Editing a nanobody against UPF0147 protein QT00_C0002G0402

The target is UPF0147 protein QT00_C0002G0402.

Target sequence: MCMQLVNNMEMDEINRLLDEINEDRTVPRNIRNLVQEAKNNLNGKQELPVRINSAISILDEVSNDSNIPIYSRTQIWNIVSMLEVMNERAKV

Starting nanobody (each chain is numbered sequentially): QVQLQESGGGLVQAGGSLRLSCAASGNISSLNNMGWYRQAPGKERELVAGITRAGTTNYADSVKGRFTISRDNAKNTVYLQMNSLKPEDTAVYYCAVMEPNYYYGLPTVLYWGQGTQVTVSS

The two are predicted to dock like this:
Amino acid sequence: MCMQLVNNMEMDEINRLLDEINEDRTVPRNIRNLVQEAKNNLNGKQELPVRINSAISILDEVSNDSNIPIYSRTQIWNIVSMLEVMNERAKV
Amino acid sequence: QVQLQESGGGLVQAGGSLRLSCAASGNISSLNNMGWYRQAPGKERELVAGITRAGTTNYADSVKGRFTISRDNAKNTVYLQMNSLKPEDTAVYYCAVMEPNYYYGLPTVLYWGQGTQVTVSS
Repeated sequence: MCMQLVNNMEMDEINRLLDEINEDRTVPRNIRNLVQEAKNNLNGKQELPVRINSAISILDEVSNDSNIPIYSRTQIWNIVSMLEVMNERAKV
Repeated sequence: QVQLQESGGGLVQAGGSLRLSCAASGNISSLNNMGWYRQAPGKERELVAGITRAGTTNYADSVKGRFTISRDNAKNTVYLQMNSLKPEDTAVYYCAVMEPNYYYGLPTVLYWGQGTQVTVSS
């Protein structure tokens, strides 16, 4: 199924970006822990829209934290945008 | 092709307010991110504010709390409400349509506006 393969590729790319944030030691540990929680929810067993919305909720809260560096905050912002696009496709 | 129509720039006293608008037309998807960059004389162009389709925002630290970005998805229009303006906000402000960078790094700007001058006098 071509559509399912496209979704899996995008999920793999999003997970890679989340991993980059988790590996970035300039990002405070409490923030890296929240990003890992978002990743865990994204890759869980619930229906795809539930997983995406749960991850977005956590990442949006992270992006409002004043201690996150602007570069990492912008990366999180990019990831939320990618998830929003995937969420729109999932509503079909 | 995408066309960006900017408005709202001008001269304002410190402490004042301006509201910038930018309408995007053409082959733009409502899924694209929109935002504002600025370039002061002798400085590099910097992201001021960005907003996703669903309304998630990102602000430069220097403007957070003073500027508010919003969008109207039906009109593909982005707004920047600029309050408590300071002389250091003086710059050319550029509307931008962006997409996320899947590898890492800052967003990729797909289209730039022509720019509108904002000048804040002391």

Every structure and binding effect described here is predicted by computation, not measured.

1. What does G50S/T52N/N58H/L106F do to the starting design, our first baseline? In CDR2, Gly50 grazes target Trp77, while Thr52 and Asn58 pack against it and hydrogen-bond to target Glu84 and Thr74, respectively. Asn58 also bonds to target Arg73, and CDR3's Leu106 rests on Thr74. The variant is predicted to be very harmful, and no reliable pose emerges. Disturbed packing around Trp77 is a plausible cause, though no single edit can be blamed.

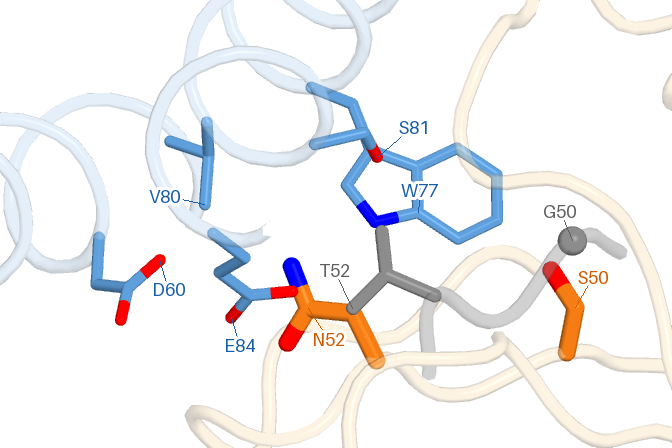
T52N and G50S near target Trp77, Ser81 and Glu84, with old side chains gray, new ones orange and target residues blue. Each close-up shows one of several predicted models, with close polar atoms joined by dashes; some don't hold up in repeat predictions, and the text doesn't count them.

2. How does L31I/A54R/P100Q/Y103S fare? Binder Ala54 meets target Glu84, Pro100 lies on target Ser81 and Met82, and Leu31 and Tyr103 make only glancing contact. The calculation favors this variant, which becomes the baseline. Arg54 packs against Glu84, and Gln100 hydrogen-bonds to Ser81 while still covering Met82; Ile31 and Ser103 touch little. A positive charge beside an acidic patch may help, as may the new polar contacts.

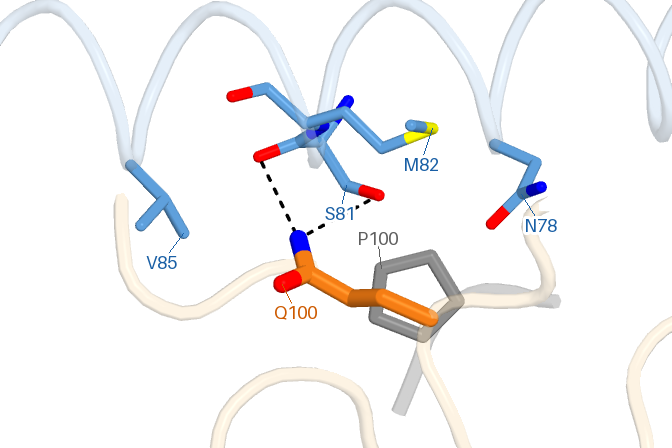
P100Q beside target Asn78, Ser81, Met82 and Val85.

3. What follows from Y59V/N101V/G105Q? Binder Tyr59 and Gly105 bond through their backbones to target Arg73 and Gln75, and Asn101 brushes target Asn78 and Met82. The set is predicted to be harmful. Those backbone bonds survive, and Val101 adds one to Asn78, so the contacts leave the result unexplained.

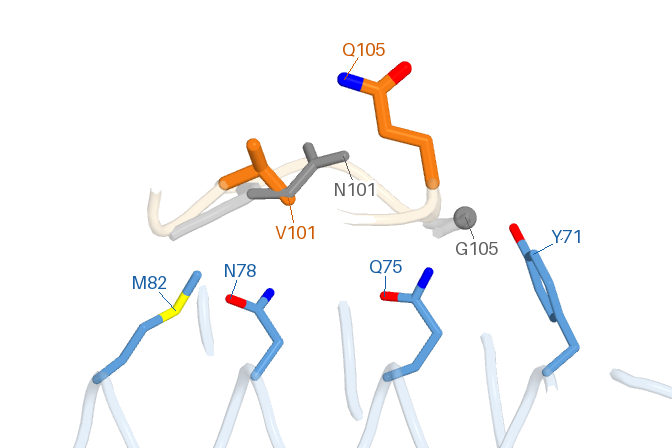
N101V and G105Q with target Tyr71, Gln75, Asn78 and Met82.

4. What about N32Y/Y102V, at the margins of the interface? CDR1's Asn32 grazes target Val85, and CDR3's Tyr102 skims target Glu13, Arg16 and Leu17. The pair is disfavored by the calculation. Tyr32 now packs against Val85 and Val102 against target Asn78, a reminder that closer contact alone need not improve a design.

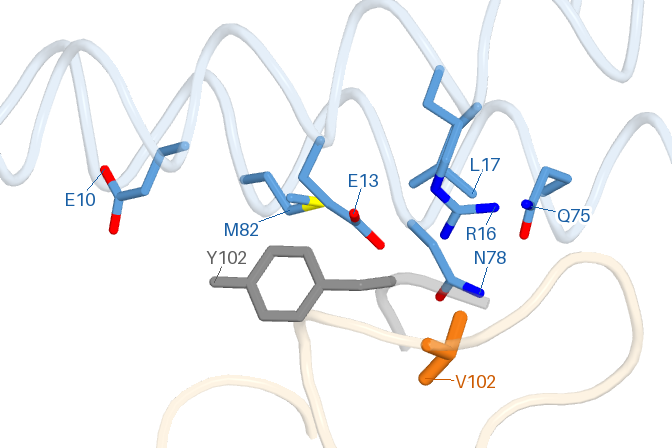
Y102V among target Glu13, Arg16, Leu17, Asn78 and Met82.

5. How does T57I/N58K compare? Binder Thr57 hardly reaches target Trp77, whereas Asn58 lies against that ring and hydrogen-bonds to target Thr74. These edits are strongly disfavored, and the nanobody cannot be placed with confidence. Lysine may be too long for the asparagine's niche, and it would bring positive charge near target Arg73.

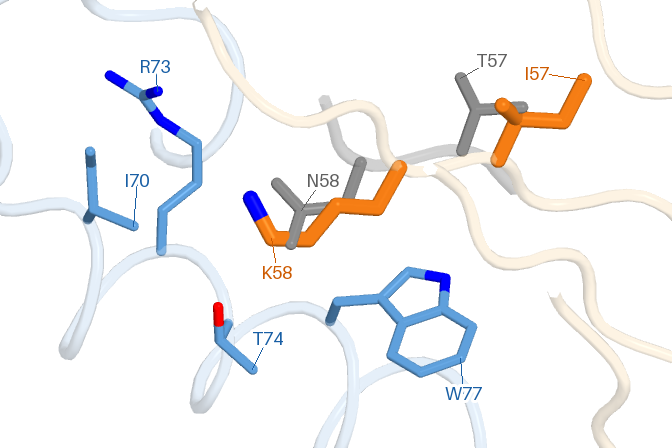
N58K and T57I near target Arg73, Thr74 and Trp77.

6. What happens with T56V/P107V? Binder Thr56 hydrogen-bonds to target Glu84 and, through its backbone, to Trp77; Pro107 sits on target Thr74. The variant is predicted to be very harmful. The pose shifts, with Val56 against target Asp60 and Val80, Val107 against Trp77, and binder Tyr104 leaving target Glu20 and Ile21. Losing a hydroxyl among acidic neighbors, or proline's restraint on the loop, could be responsible.

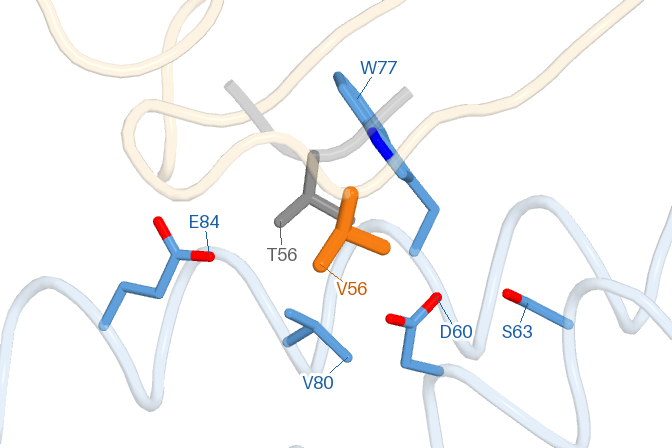
T56V with target Asp60, Trp77, Val80 and Glu84.

7. Where does N32F/Y104F lead? Binder Asn32 only brushes target Val85, but Tyr104 lies across target Glu20, Ile21, Asp24, Tyr71 and Gln75, hydrogen-bonding to Asp24. The calculation strongly disfavors the pair. Phe104 keeps most of that packing without the bond, Phe32 presses on target Ser81 and Val85, and binder Gln100 loses its bond to the Ser81 side chain. Crowding by Phe32 may contribute, but its effect cannot be separated from that of the missing hydroxyl.

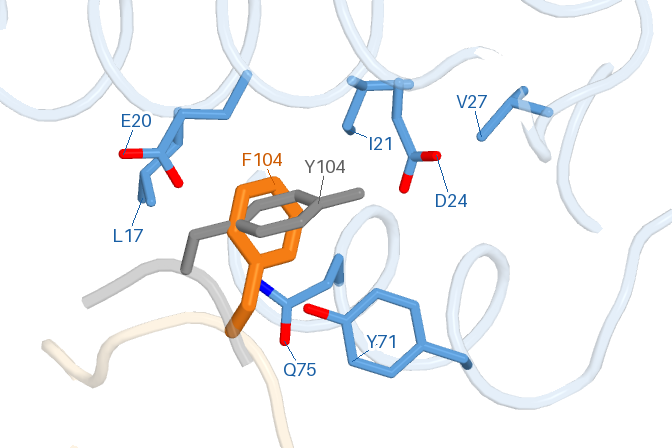
Y104F among target Glu20, Ile21, Asp24, Tyr71 and Gln75.

8. What if the aromatic ring moves along CDR3, as in Y104T/L106F? Binder Tyr104 has the broad contacts just described, while Leu106 now only skims target Tyr71 and Gln75. This change is predicted to be helpful and becomes the baseline. Thr104 merely grazes target Leu17, but Phe106 packs against target Tyr71, Thr74 and Gln75, and the backbones of binder Ser103 and Gly105 bond to target Arg16 and Asn78. The new ring and a better-seated loop seem to outweigh the lost tyrosine contacts.

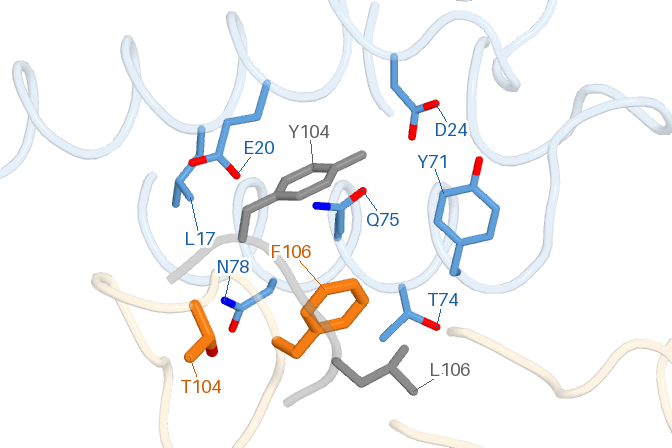
Y104T and L106F with target Leu17, Asp24, Tyr71, Thr74 and Gln75.

9. What comes of R54G/T57R/T104L/G105S? Binder Arg54 rests on target Glu84 and forms a salt bridge with Glu88, though target Lys91 is close. Thr57 and Thr104 touch little, and Gly105 bonds to target Asn78. The combination is heavily disfavored. Gly54 offers only a backbone bond to Glu84, Ser105 turns to target Glu20 and Gln75, and Arg57 and Leu104 gain nothing. Losing the arginine's contacts or the Asn78 bond may account for this.

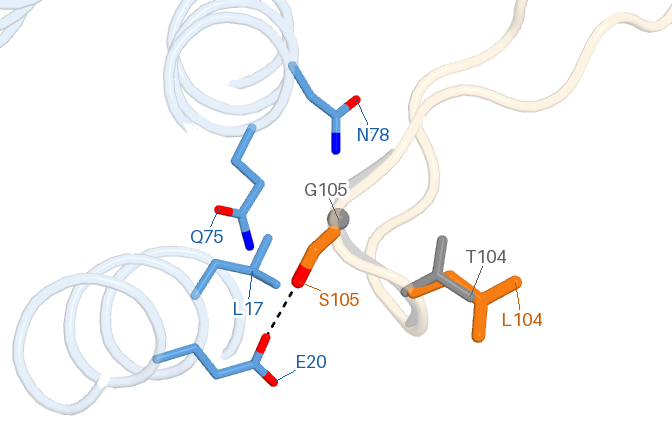
G105S and T104L near target Leu17, Glu20, Gln75 and Asn78.

10. How does the design respond to T56K/T57N/F106V/P107H? Binder Thr56 contacts target Trp77, Val80 and Glu84, Thr57 is peripheral, and Phe106 and Pro107 together cover target Tyr71, Thr74, Gln75, Trp77 and Asn78. The edits are predicted to be very harmful, leaving no dependable pose. Changing side-chain size at close contacts in both loops probably spoils the fit.

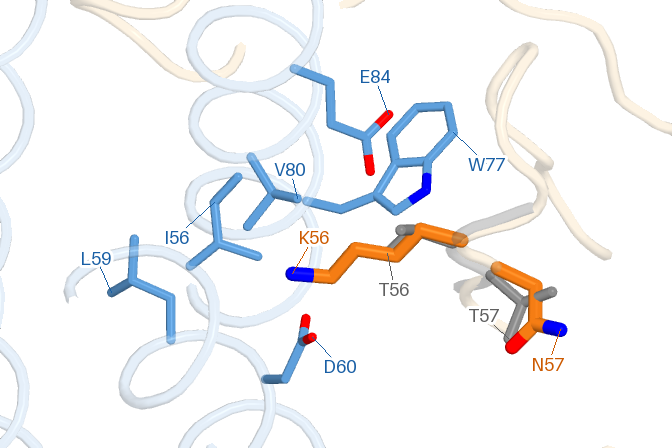
T56K and T57N laid onto the baseline's pose, near target Asp60, Trp77, Val80 and Glu84.

11. What is the effect of I51S/T52I? Binder Ile51 scarcely meets target Trp77, while Thr52 packs against target Trp77, Ser81 and Glu84 and hydrogen-bonds to the last. The calculation disfavors this variant by a wide margin. Ile52 still packs, but neither it nor binder Thr56 bonds to Glu84. That carboxylate may be left short of partners, and Ser51 may also support the loop less well.

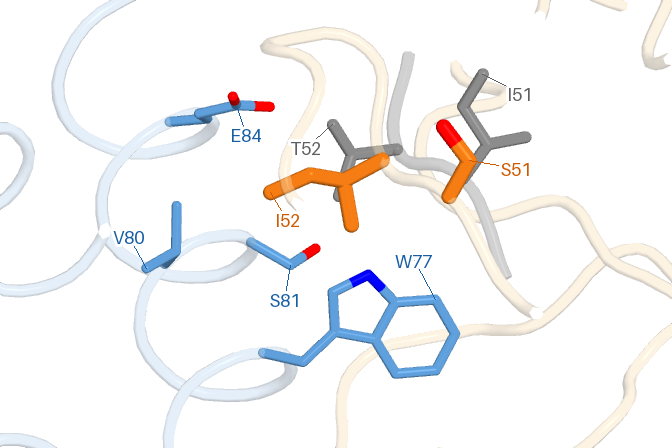
T52I and I51S beside target Trp77, Val80, Ser81 and Glu84.

12. What does Q100P/T108Y/L110I bring? Binder Gln100 hydrogen-bonds to target Ser81 and packs against it and Met82, while Thr108 and Leu110 have no lasting target contact. The variant is favored and becomes the baseline. Pro100 keeps the packing without the bonds, and Tyr108 and Ile110 stay off the interface. Binder Arg53 and Arg54 gain backbone bonds to target Glu84 as Thr56 releases it, and Arg54 also bonds to target Asn53. A change in loop shape may be at work; the glutamine's bonds appear dispensable.

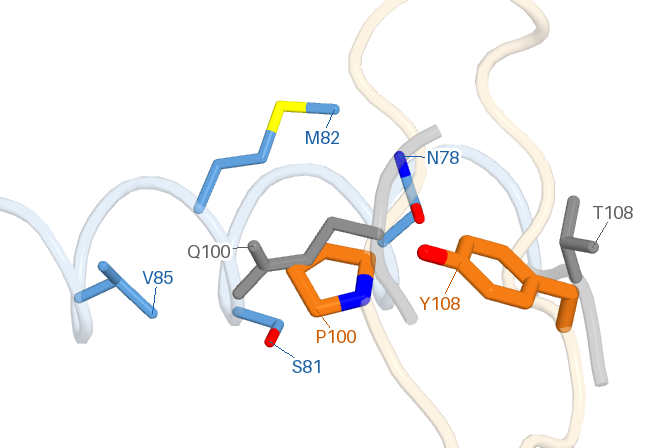
Q100P and T108Y, with target Asn78, Ser81, Met82 and Val85.

13. How about T57L/P100A/Y102D/P107G? Binder Thr57 is marginal, Pro100 covers target Ser81 and Met82, Tyr102 now packs against target Glu10, Glu13 and Met82, and Pro107 meets target Thr74, Trp77 and Asn78. The set is predicted to be very harmful. No trustworthy pose remains, perhaps because aspartate faces glutamates and removing the prolines loosens CDR3.

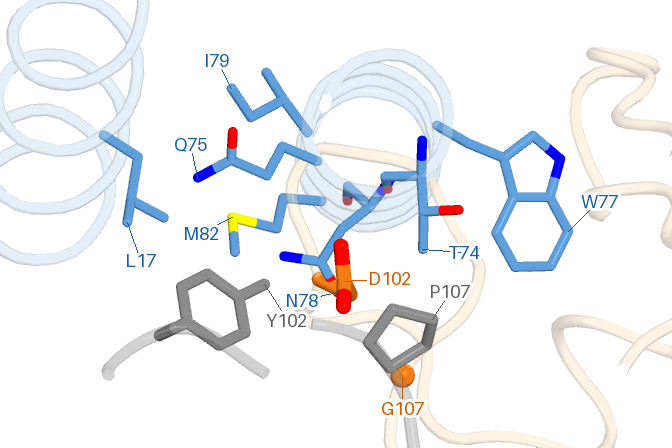
Y102D and P107G laid onto the baseline's pose, near target Thr74, Trp77, Asn78 and Met82.

14. What changes with N32T/R53N? Binder Asn32 lightly touches target Ser81 and Val85, and Arg53 bonds through its backbone to target Glu84. The calculation disfavors the pair. Thr32 remains marginal, and the binder's new Asn53 only grazes Glu84. Since the lost bond involved the backbone, the arginine may have helped to position CDR2.

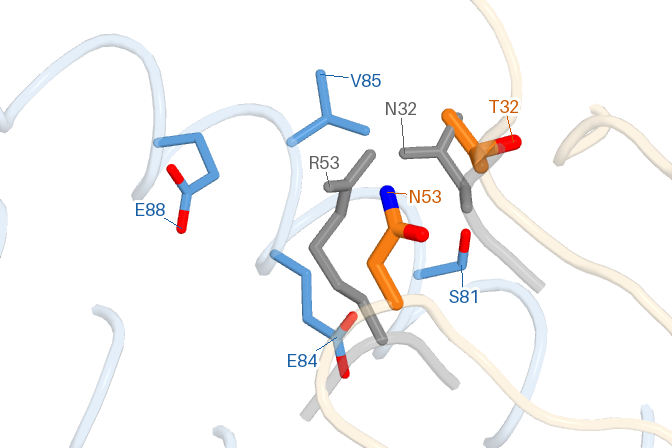
R53N and N32T near target Ser81, Glu84, Val85 and Glu88.

15. What if amides become acids, in N32D/N58D? Binder Asn32 sits at the edge, while Asn58 packs against target Arg73 and Trp77 and hydrogen-bonds to Thr74. This is predicted to be very harmful, with no convincing placement of the nanobody. Aspartate might seem a good partner for Arg73, but it lacks the amide's hydrogen-bond donor and is costlier to bury, which may matter more.

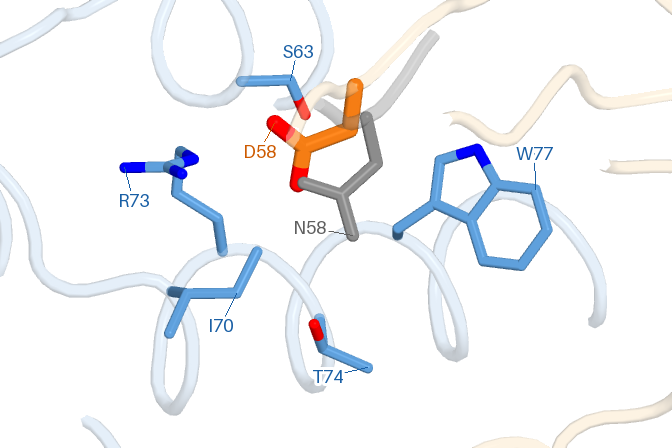
N58D laid onto the baseline's pose, beside target Arg73, Thr74 and Trp77.

16. How does I51P/Y59Q/Y102W turn out? Binder Ile51 brushes target Trp77, Tyr59 makes a backbone bond to target Arg73, and Tyr102 contacts target Glu10, Glu13, Arg16 and Met82. The variant is strongly disfavored and its pose is uncertain. Proline could distort the strand entering CDR2, or tryptophan could be too bulky for the tyrosine's site.

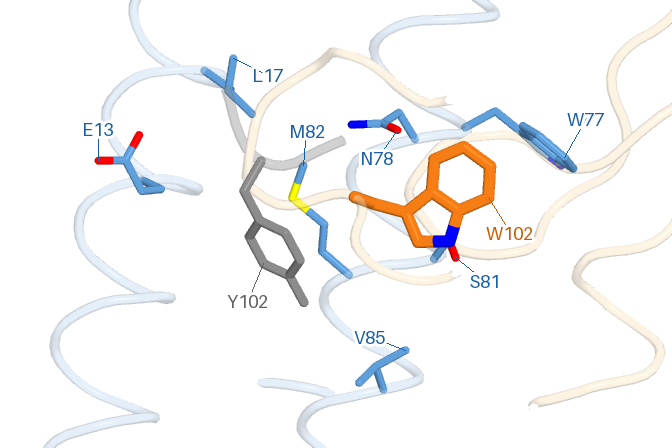
Y102W laid onto the baseline's pose, among target Glu13, Leu17, Asn78 and Met82.

17. What does N101L/S103P do? Binder Asn101 and Ser103 make backbone bonds to target Asn78 and Arg16, respectively. The pair is predicted to be very harmful. Pro103 keeps its bond, but Leu101 only grazes target Met82, and binder Tyr102 loses its bond to Arg16. The edits may bend this stretch of backbone away from its partners.

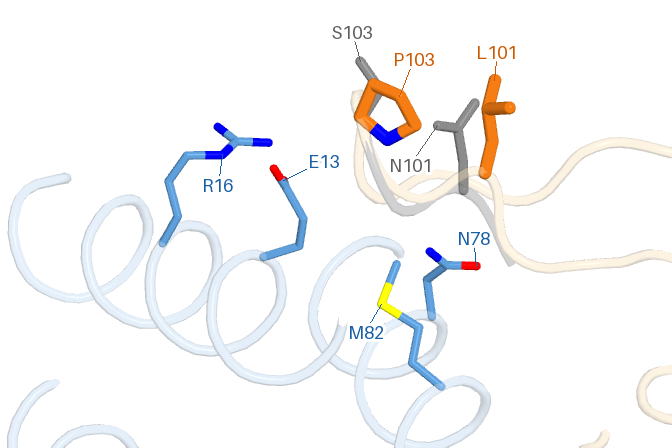
S103P and N101L with target Glu13, Arg16, Asn78 and Met82.

18. And T57S/T104N? Binder Thr57 skims target Ser63, Asn64 and Trp77, and Thr104 brushes target Leu17. The edits are predicted to be harmless but bring no clear gain, so the baseline stays. Both new residues remain peripheral; binder Asn58 trades packing for a bond to target Arg73, and Gly105 loses its bond to target Asn78. That bond thus seems expendable, and small polar swaps appear tolerated at these edges.

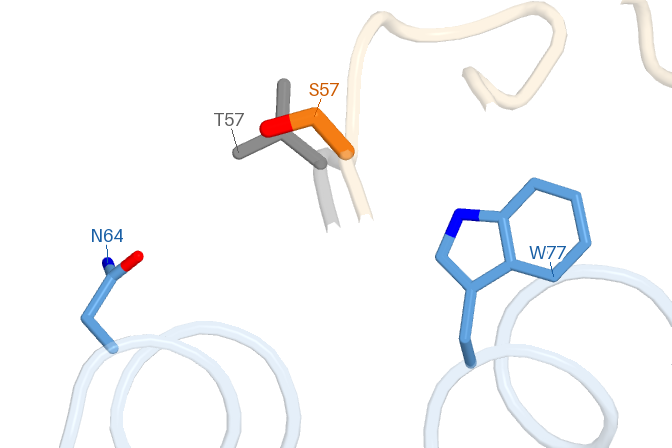
T57S near target Asn64 and Trp77.

19. What results from N58D/N101L/S103Q? Binder Asn58 sits among target Arg73, Thr74 and Trp77, while the backbones of Asn101 and Ser103 hold target Asn78 and Arg16. The calculation strongly disfavors the variant and finds no reliable pose. N58D and N101L each appeared in an earlier disfavored variant, which casts suspicion on both without isolating either.

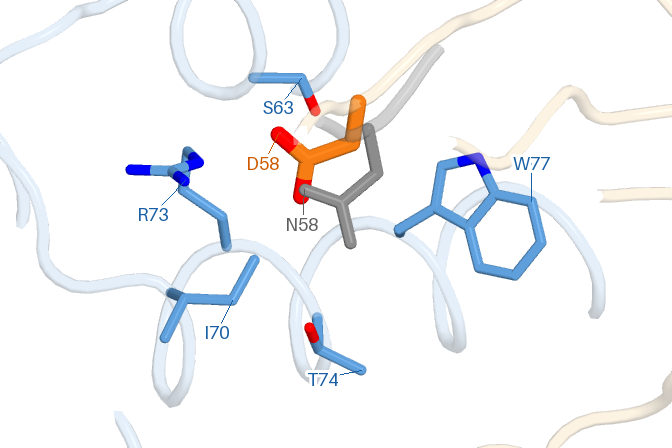
N58D laid onto the baseline's pose, with target Ile70, Arg73, Thr74 and Trp77.

The best design overall is variant 12, strongly favored over the start and with a confidently predicted interface. It carries L31I/A54R/Y103S/Y104T/L106F/T108Y/L110I, with position 100 back at proline.

Final sequence: QVQLQESGGGLVQAGGSLRLSCAASGNISSINNMGWYRQAPGKERELVAGITRRGTTNYADSVKGRFTISRDNAKNTVYLQMNSLKPEDTAVYYCAVMEPNYSTGFPYVIYWGQGTQVTVSS

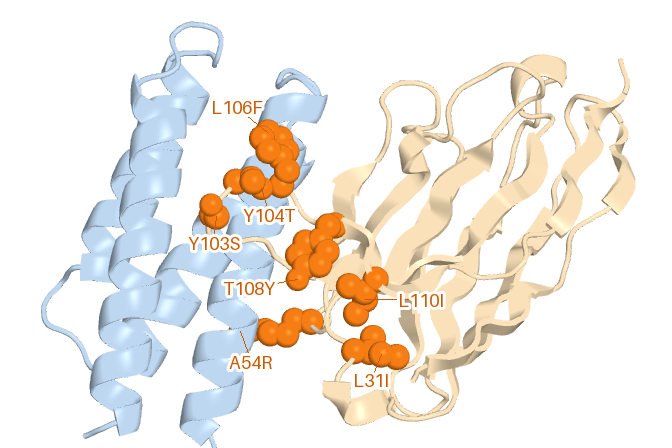
The whole final complex, with the target pale blue, the binder pale orange and side chains that differ from the start as orange spheres.

The predictions favor a binder that surrounds target Trp77 and satisfies the polar residues nearby. Binder Asn33, Thr52, Asn58, Met98 and Pro107 pack against that ring. Small polar side chains suit binder positions 33, 52, 56 and 58, which hydrogen-bond to target Ser81, Glu84, Asp60 and Thr74, respectively. Arginines at binder positions 53 and 54 suit the region around Glu84, and framework Asp61 pairs with target Arg73. Positions 33, 61 and 98 were never varied, so their roles rest on modelled contacts alone.

In CDR3, the favored arrangement has Phe106 on target Tyr71, Thr74 and Gln75, Pro100 and Tyr102 on target Met82, and small residues at 103 to 105, with the loop's backbone reaching target Arg16 and Asn78. Because the edits came in groups, the warnings are inferences: avoid replacing binder Asn58, especially with a charged residue, removing the hydroxyls at 52 and 56, or substituting Asn32, Asn101, Tyr102, Gly105 or Pro107. Every variant that did so was disfavored.